# A nanobody against a Methanosarcina I42 family protein

The surface we are concerned with was a pair of strands, one near each end of the target's sequence, together with a short, positively charged loop. It belonged to a protease inhibitor I42 family protein from Methanosarcina, possibly just one domain of it, and the binder covering it was a nanobody. Every structure and binding effect here was predicted by computer, and none was measured in a laboratory.

The target: MLKRPFTIQFPESPGTGFSWDIATTNGLEVMSERYVPCEEDTVDGGYRVWEIQVISCGSQRITGTCRKGNQIVSCFEISIDA

The starting nanobody: EVQLQASGGGFVQPGGSLRLSCAASGATERLDTAGWFRQAPGKEREFVSAILEADYTVHYYADSVKGRFTISRDNSKNTVYLQMNSLRAEDTATYYCAWTSRGTILGPYDYWGQGTQVTVSS

This is the structural model for those sequences.
């Protein structure tokens, strides 16, 4: 039973040394990851975008970690009830 | 044309509660994602919370409101709600609702409301 995928995005600026990584529970699969730059010429930046497929029923989570080098500087958590 | 009407703002003391509503009208297709944003004077607009409903439900909250705010929606009324409890002075802002059919939880959003003012002060 294949459910509709959804996307998430978080701001990420090239050259700042900050980057996002995500992890999911077993009922989710990351189908793609890409960087989408801002179109405005005067704005340096963009978004890290992930496409997520729900593959199992039940409570699922996505956790994101923003790092500068080896140091964790920010986190997020997204909840899915499938 | 989709139009959004946000309401439910007001003046409240710290520790108080408010419930915001945002009704969408004029939609020709189901809008799967609704979100709340806020902007205080002199600051950039920031994400507050979003809900995506398909044959599953996705919830997300900014850290600053997690545990105090609850997002919900009533699909029969095409309305999203934000229950705001344990309000603090830093929650003072204009709150904007947004809707989209793009299958995204954090953006981009296609339709934006005019905002409703929330003021938390002693």
């Amino acid at each position: 039973m294949l459910k509709r995928p959804f996307t998430i995005q978080f701001p990420e600026s090239p050259g700042t040394g900050f980057s996002w990584d995500i992890a999911t529970t077993n009922g989710l699969e990351v189908m793609s990851e890409r960087y989408v730059p801002c179109e405005e010429d005067t704005v340096d930046g963009g978004y890290r975008v992930w496409e997520i497929q729900v593959i199992s029923c039940g409570s699922q989570r996505i956790t994101g970690t923003c790092r500068k080098g080896n140091q964790i500087v920010s986190c997020f958590e997204i909840s899915i009830d499938a | 044309e989709v139009q959004l009407q946000a309401s439910g703002g007001g003046f409240v003391q710290p520790g108080g509660s408010l419930r915001l509503s945002c009704a969408a009208s004029g939609a020709t297709e189901r809008l799967d994602t609704a979100g709340w944003f806020r902007q205080a004077p002199g600051k950039e607009r920031e994400f507050v919370s979003a809900i995506l409903e398909a044959d599953y439900t996705v919830h997300y909250y900014a850290d600053s409101v997690k545990g105090r705010f609850t997002i919900s929606r009533d699909n029969s009324k095409n309305t999203v709600y934000l229950q705001m409890n344990s309000l603090r002075a830093e929650d003072t802002a204009t709150y904007y609702c947004a809707w989209t059919s793009r299958g995204t939880i954090l953006g981009p959003y296609d339709y934006w409301g005019q905002g409703t003012q929330v003021t938390v002060s002693s």

Numbering runs sequentially along each chain. At the start, the binder's CDR2 made backbone hydrogen bonds with the target's S79 and D81, and its CDR3 did so with T7. Side chains packed on the greasy surface in between, around the target's F6, F10, I78 and I80. A script then made replacements, always in the binder and always on the best design so far.

## D32Y/E53D

We began with the binder's D32, in CDR1, which formed a salt bridge with the target's R4, and E53, in CDR2, which had no steady contact. For D32Y/E53D, the prediction was that binding went far down.

The pose shifted. Y32 hydrogen-bonded to the backbone of the target's T7, D53 stayed uninvolved, and the binder's Y56 came off R4 and F6. New hydrogen bonds elsewhere apparently could not repay the lost salt bridge and packing. We stayed with the starting design.

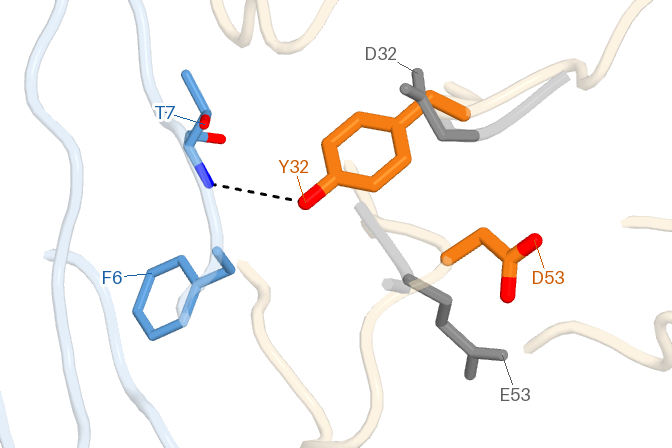
D32Y/E53D near the target's F6 and T7, with the old binder laid onto the new pose, old side chains gray, new ones orange and target residues blue. Each close-up shows one of several predicted models, with close polar atoms joined by dashes; the text goes by what most predictions agree on, which may be fewer bonds.

## S101A

The binder's S101, in CDR3, hydrogen-bonded to the target's R4 through its backbone. With S101A, the modelled hold on the target was essentially unchanged.

Alanine only grazed R4, which suggests that neither the bond nor the serine hydroxyl mattered much. The replacement was not kept.

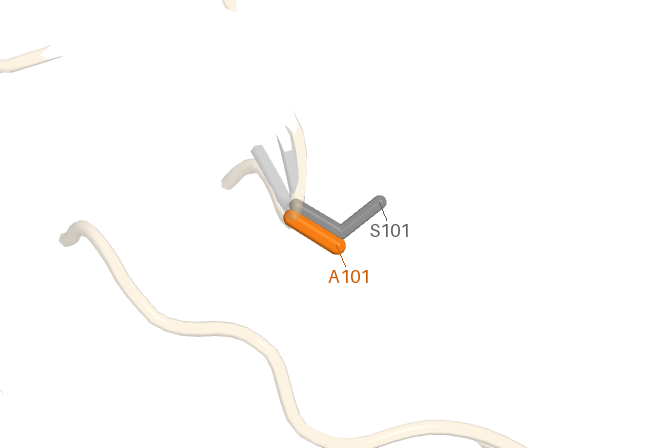
S101A, with no target residue close enough to be drawn.

## Y56M/L106M

In CDR2, the binder's Y56 lay against the target's K3, R4, F6, V54, I80 and A82 and hydrogen-bonded to the R4 backbone. L106, in CDR3, rested on the target's Q9 and F10. Versus the best design so far, Y56M/L106M was predicted to bind far worse.

M106 preserved leucine's contacts, but M56 reached only K3 and F6. The likelier culprit was therefore the loss of tyrosine's broad ring and hydrogen bond. Both replacements were dropped.

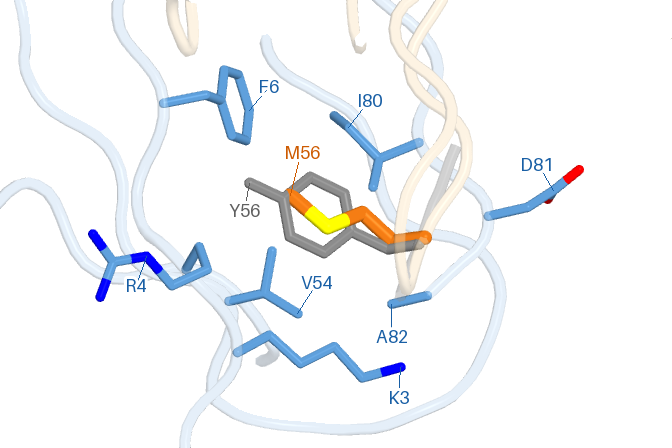
Y56M beside the target's K3, R4, F6, V54, I80, D81 and A82.

## P108K

The binder's P108, in CDR3, just brushed the target's Q9. With P108K in place, the target was engaged about as well as before in the model.

Lysine found no steady partner, so this position seemed peripheral. The binder's R30 now sat near the like-charged target R4, at no evident cost. The starting design stood.

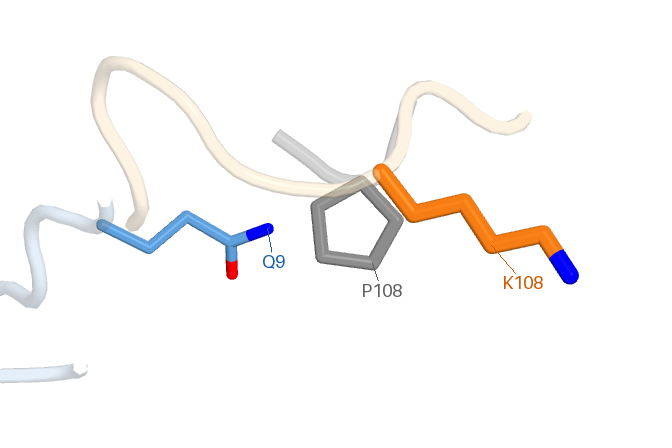
P108K near the target's Q9.

## S101G/G103E

Both of these binder positions in CDR3 used their backbones, S101 bonding to the target's R4 and G103 to T7. The binder was changed by S101G/G103E, and a large impairment of predicted binding followed.

G101 lost contact, and the binder's D55 lost its bond to the target's K3. E103 kept the T7 bond and even gained a salt bridge with R4. Perhaps a carboxylate was costly so close to the target's greasy F6, though the extra glycine could have contributed. Neither replacement went forward.

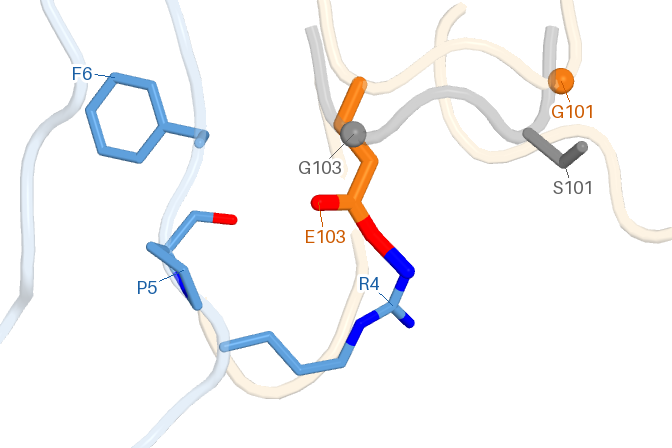
G103E and S101G near the target's R4, P5 and F6.

## T57H

The binder's T57, in CDR2, paired backbone to backbone with the target's D81. The computed call for T57H was that binding fell steeply.

No reliable pose emerged, so we had no contacts to explain it. Threonine favors extended backbones and may have helped hold this strand pairing in shape. It stayed.

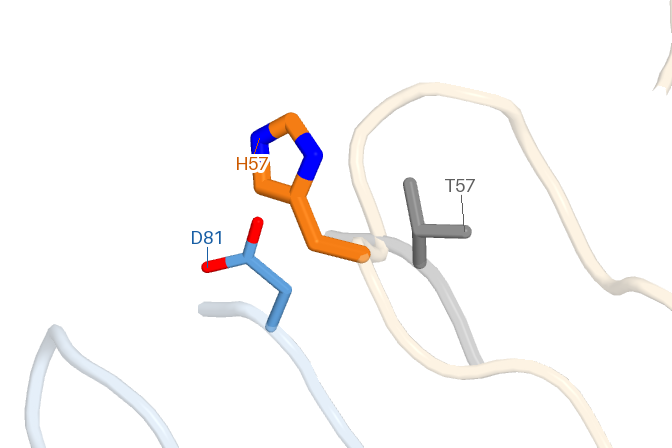
T57H near the target's D81, with the variant laid onto the earlier design's pose.

## Y56H/R102Y

This variant changed the binder's Y56, with its wide footprint around the target's K3, F6 and I80, and R102, in CDR3, which skimmed the target's R4. With Y56H/R102Y, the predicted hold loosened greatly.

Again the complex could not be placed with confidence. A smaller, more polar histidine might have filled tyrosine's site poorly, but we could not separate that from R102Y. The pair was discarded.

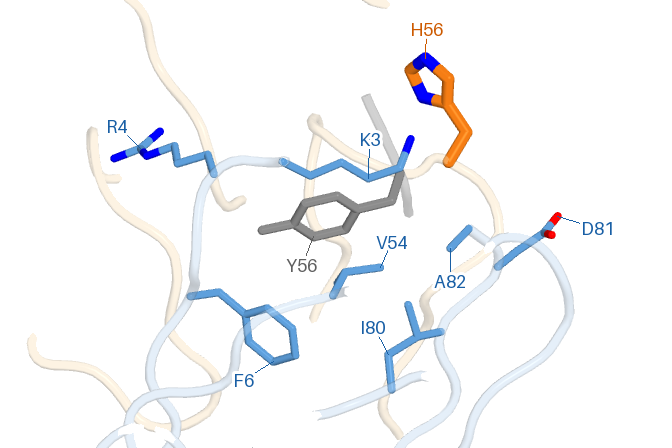
Y56H near the target's K3, R4, F6, V54, I80, D81 and A82, with the variant laid onto the earlier design's pose.

## G103I

With no side chain, the binder's G103 offered only its backbone bond to the target's T7. Versus the best design so far, G103I bound far worse in the prediction.

Isoleucine kept that bond and packed on the target's F6, as the binder's L52 now did too, while the binder's R30 lay near the target's R4. These contacts hardly explained so large a loss. Possibly a side chain branching right beside the backbone strained the loop. Glycine remained.

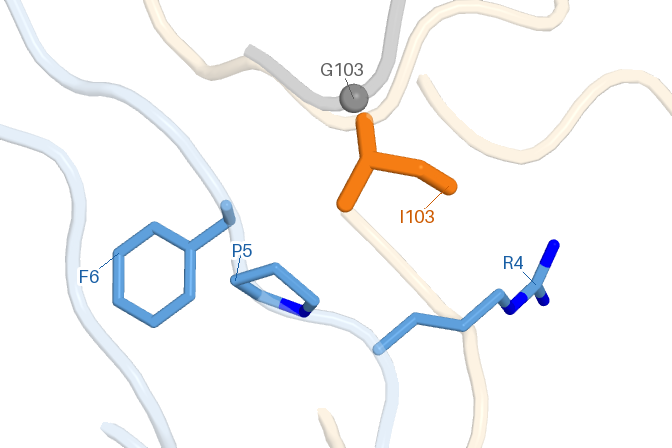
G103I near the target's R4, P5 and F6.

## G103P/P108H

Here the binder's G103, bonded to the target's T7, changed together with P108, at the fringe of the target's Q9. With G103P/P108H in place, the target was predicted to be engaged better than before.

P103 kept the T7 bond and packed on F6. The binder's L52 joined it there, and L106 gained a backbone bond to Q9. H108 had no steady contact. Proline may have covered F6 while steadying the loop, although neither replacement was tested alone. This became the best design so far.

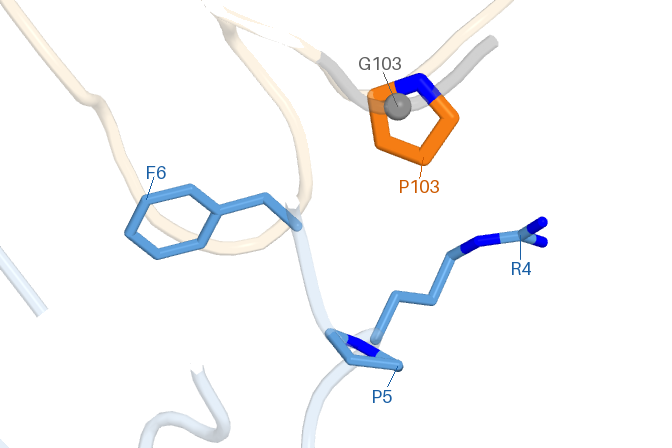
G103P near the target's R4, P5 and F6.

## Y56L/L106P

The binder's Y56 still spanned the target's K3, R4, F6, V54, I80 and A82, while L106 packed on Q9 and F10 and bonded to Q9. We applied Y56L/L106P, and the computed result was a severe impairment of binding.

L56 retained only K3, F6 and V54. P106, lacking a backbone NH, lost the Q9 bond and touched only F10, and the binder's I105 left the target's I8. Both loops had probably suffered, and we kept the previous design.

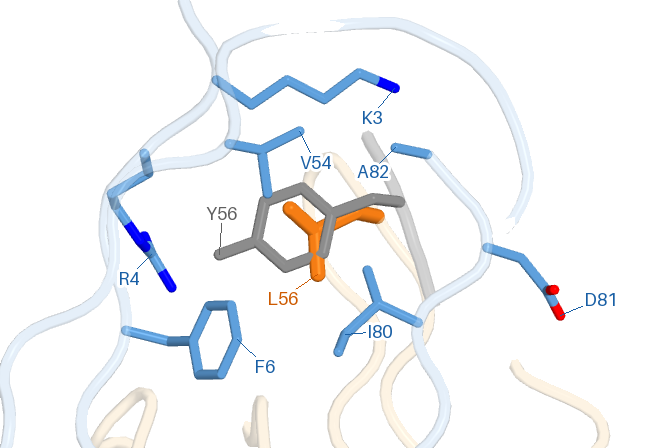
Y56L beside the target's K3, R4, F6, V54, I80, D81 and A82.

## P103L

The binder's P103 sat on the target's F6 and bonded to T7. The call for P103L was that predicted binding went up.

Leucine preserved both interactions and also packed on the target's R4, although the binder's D55 lost its bond to K3. Why leucine, when isoleucine had fared so badly? It branches farther from the backbone, so it may have reached this surface without crowding the loop, though the two were tried in different backgrounds. L103 was carried forward.

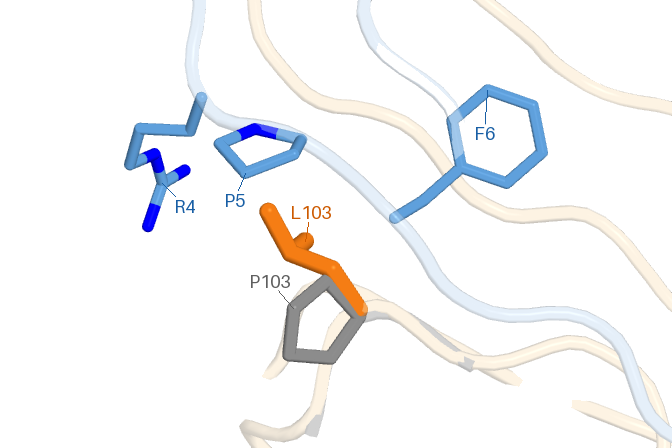
P103L near the target's R4, P5 and F6.

## V58L

In CDR2, the binder's V58 nestled against the target's F6 and I80. With V58L, the modelled hold loosened sharply.

Leucine reached the target's I78 as well, and the binder's D55 regained its K3 bond, but the binder's L52 came off F6. The extra bulk probably disturbed an already snug cluster, and valine also suits a strand better. We kept valine.

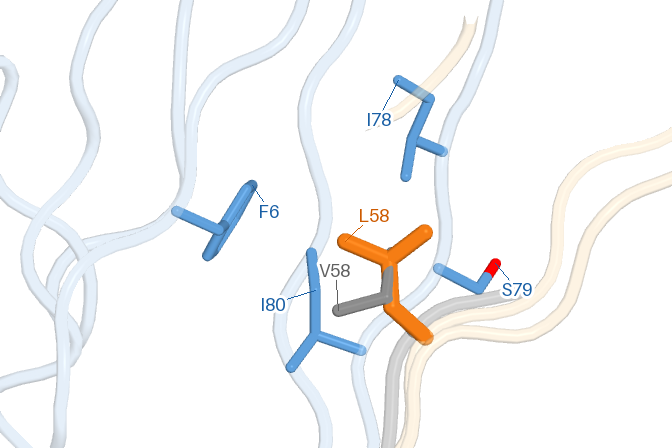
V58L beside the target's F6, I78, S79 and I80.

## L52R/A54V

Also in CDR2, the binder's L52 packed on the target's F6, and A54 lightly touched R4. Versus the best design so far, L52R/A54V was computed to bind far worse.

R52 still lay on F6, and V54 still just grazed R4. Despite new hydrogen bonds elsewhere, the binder's D55 stopped packing on the target's K3, and Y60 on F76 and E77. A positive charge in a greasy cluster near R4 was a plausible cause, as was added bulk at position 54. Neither was retained.

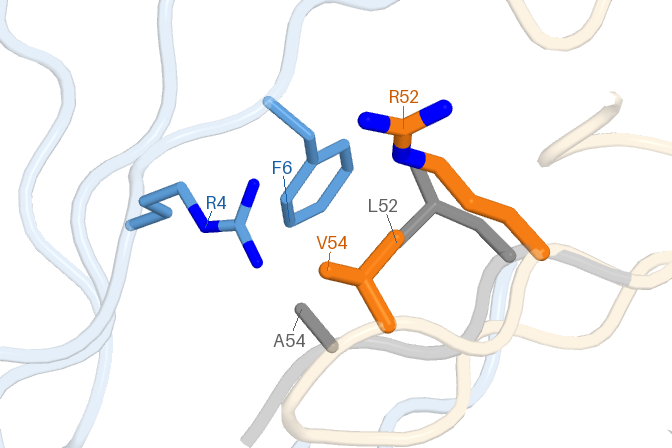
L52R and A54V near the target's R4 and F6.

## S101G/Y109F

By now, neither S101 nor Y109 in the binder's CDR3 touched the target steadily. With S101G/Y109F in place, predicted engagement was about equal to that of the best design so far.

The new residues made no steady contact either. This tolerance hinted that glutamate had been the main trouble in S101G/G103E, although the loop had since changed. We did not adopt the pair.

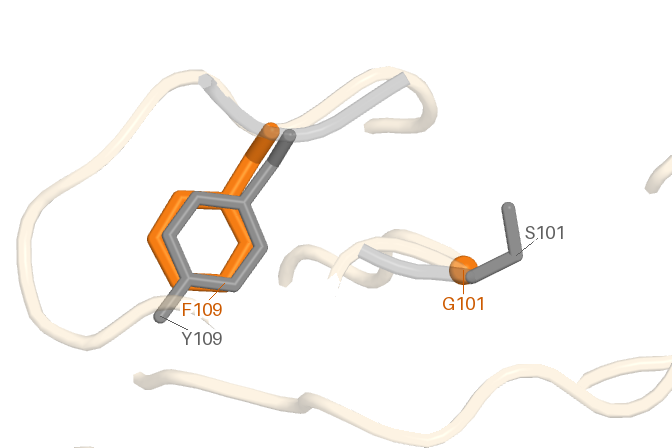
S101G and Y109F, with no target residue close enough to be drawn.

## R30G/T100D

The binder's R30, in CDR1, sat near the target's R4, positive beside positive. T100, in CDR3, had no steady contact. The binder was changed by R30G/T100D, and what followed was an enhancement of predicted binding.

Neither new residue touched the target steadily. The binder's T104 traded a hydrogen bond to the target's T7 for packing on T7 and Q9, and I105 reached I78. Removing a positive charge and adding a negative one likely suited the target's basic loop, but the credit could not be divided. Both were carried forward.

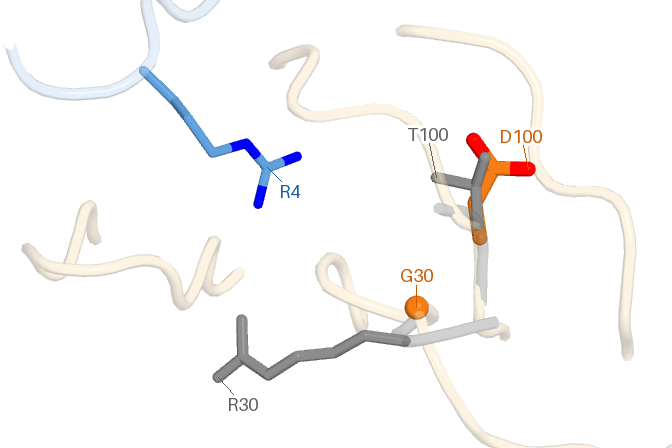
R30G and T100D near the target's R4.

## D32I/G107H

The binder's D32 still held its salt bridge with the target's R4, and G107, in CDR3, brushed Q9. For D32I/G107H, the prediction was that binding went down.

I32 barely reached R4, while H107 found new packing on the target's P11 and Y47. The binder's T104 regained its T7 bond, but L52 left F6, I105 left I78, and L106 lost its Q9 bond. The gain at the rim apparently did not cover these losses and the missing salt bridge. The variant was set aside.

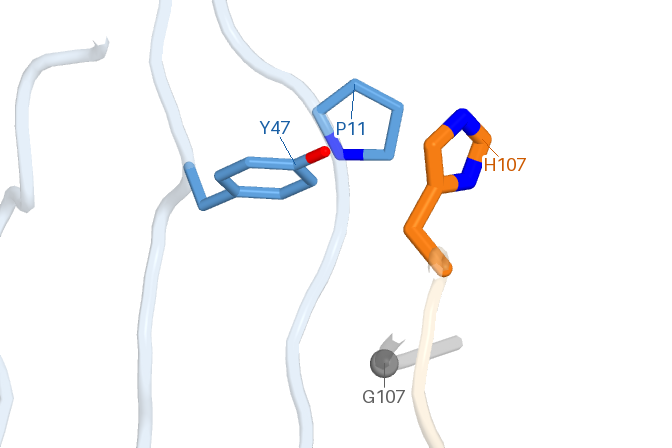
G107H near the target's P11 and Y47, with the old binder laid onto the new pose.

## G30R/V58L

The binder's G30 had no steady contact, and V58 packed on the target's F6 and I80. With G30R/V58L, the computed hold loosened greatly.

The restored arginine found no steady partner. L58 again reached I78 while the binder's L52 left F6, and this time I105 also left I78. Since V58L alone had been damaging, crowding there could account for much of the loss. We kept G30 and V58.

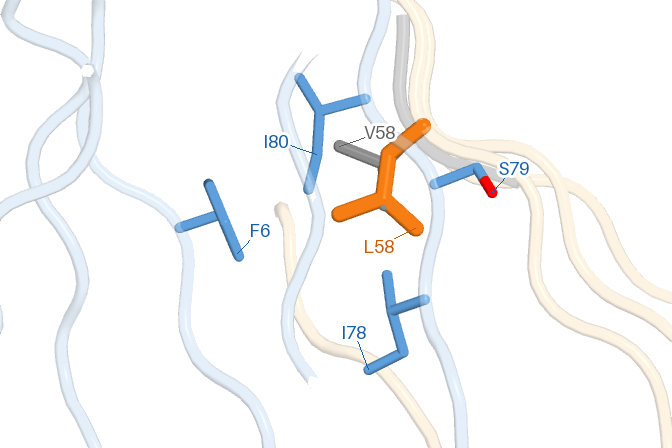
V58L beside the target's F6, I78, S79 and I80.

## A54I

The binder's A54 made only glancing contact with the target's R4. Versus the best design so far, A54I was predicted to bind worse.

Isoleucine gained nothing on R4, and the binder's L52, Y56 and Y60 lost packing on the target's F6, R4 and F76, respectively. As valine may have done earlier, a branched side chain here seemed to nudge CDR2 out of position. Alanine stayed.

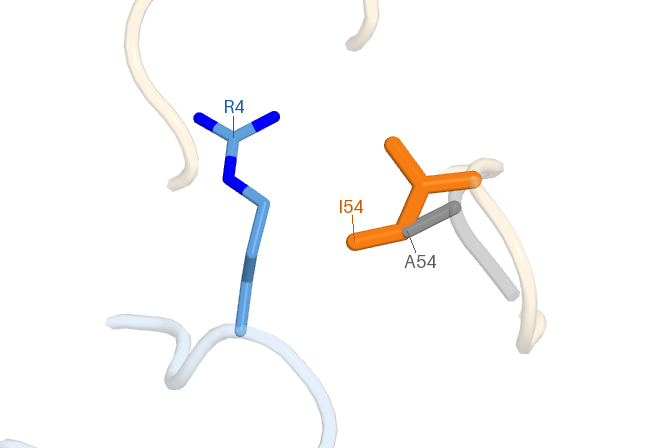
A54I near the target's R4.

## I105L/L106M

In CDR3, the binder's I105 made backbone bonds with the target's T7 and Q9 and packed on I8, F10 and I78. L106 bonded to Q9 and packed on Q9 and F10. With I105L/L106M in place, the modelled target was engaged about as well as before.

L105 kept its backbone bonds but lost F10, and M106 kept its packing but lost its bond. Similar hydrophobic residues were apparently tolerated here, which pointed back to position 56 in Y56M/L106M. The pair was not kept.

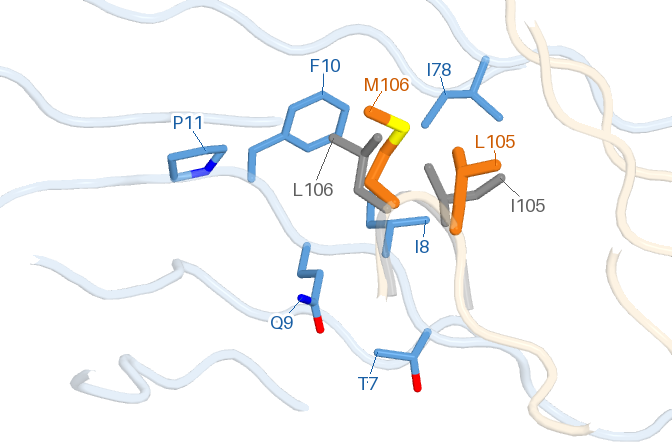
I105L and L106M beside the target's T7, I8, Q9, F10, P11 and I78.

## The resulting design

The best design overall carried R30G/T100D/G103L/P108H. It was predicted to bind far better than the start, with a confidently modelled interface.

Its sequence: EVQLQASGGGFVQPGGSLRLSCAASGATEGLDTAGWFRQAPGKEREFVSAILEADYTVHYYADSVKGRFTISRDNSKNTVYLQMNSLRAEDTATYYCAWDSRLTILGHYDYWGQGTQVTVSS

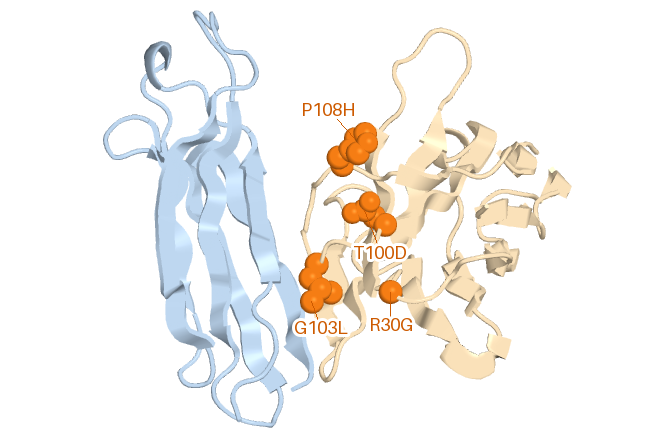
The whole final complex, with the target pale blue, the binder pale orange and the side chains that differ from the start as orange spheres.

## What the target wanted

The predictions favored a binder that paired backbones with both strands: T57 and H59 with the target's D81 and S79, and L103, I105 and L106 with its T7 and Q9. Histidine at 57 fared badly, as did the variant with proline at 106.

Around the target's F6, they favored closely fitted hydrophobic side chains: leucine at binder position 52, tyrosine at 56, valine at 58 and leucine at 103. Every variant that replaced Y56 lost heavily, though each carried a second replacement. Near the target's F10 and I78, the binder's Y60 and aliphatic residues at 105 and 106 completed the packing. Beside the target's R4, the favored arrangement kept D32 and paired the removal of R30 with aspartate at 100. Positions 101, 108 and 109 appeared tolerant.

The predictions argued against extra bulk at 54 or 58, isoleucine at 103 and, less certainly, charged side chains at 52 or 103. Throughout, a new contact counted for little when it disturbed the fit around it.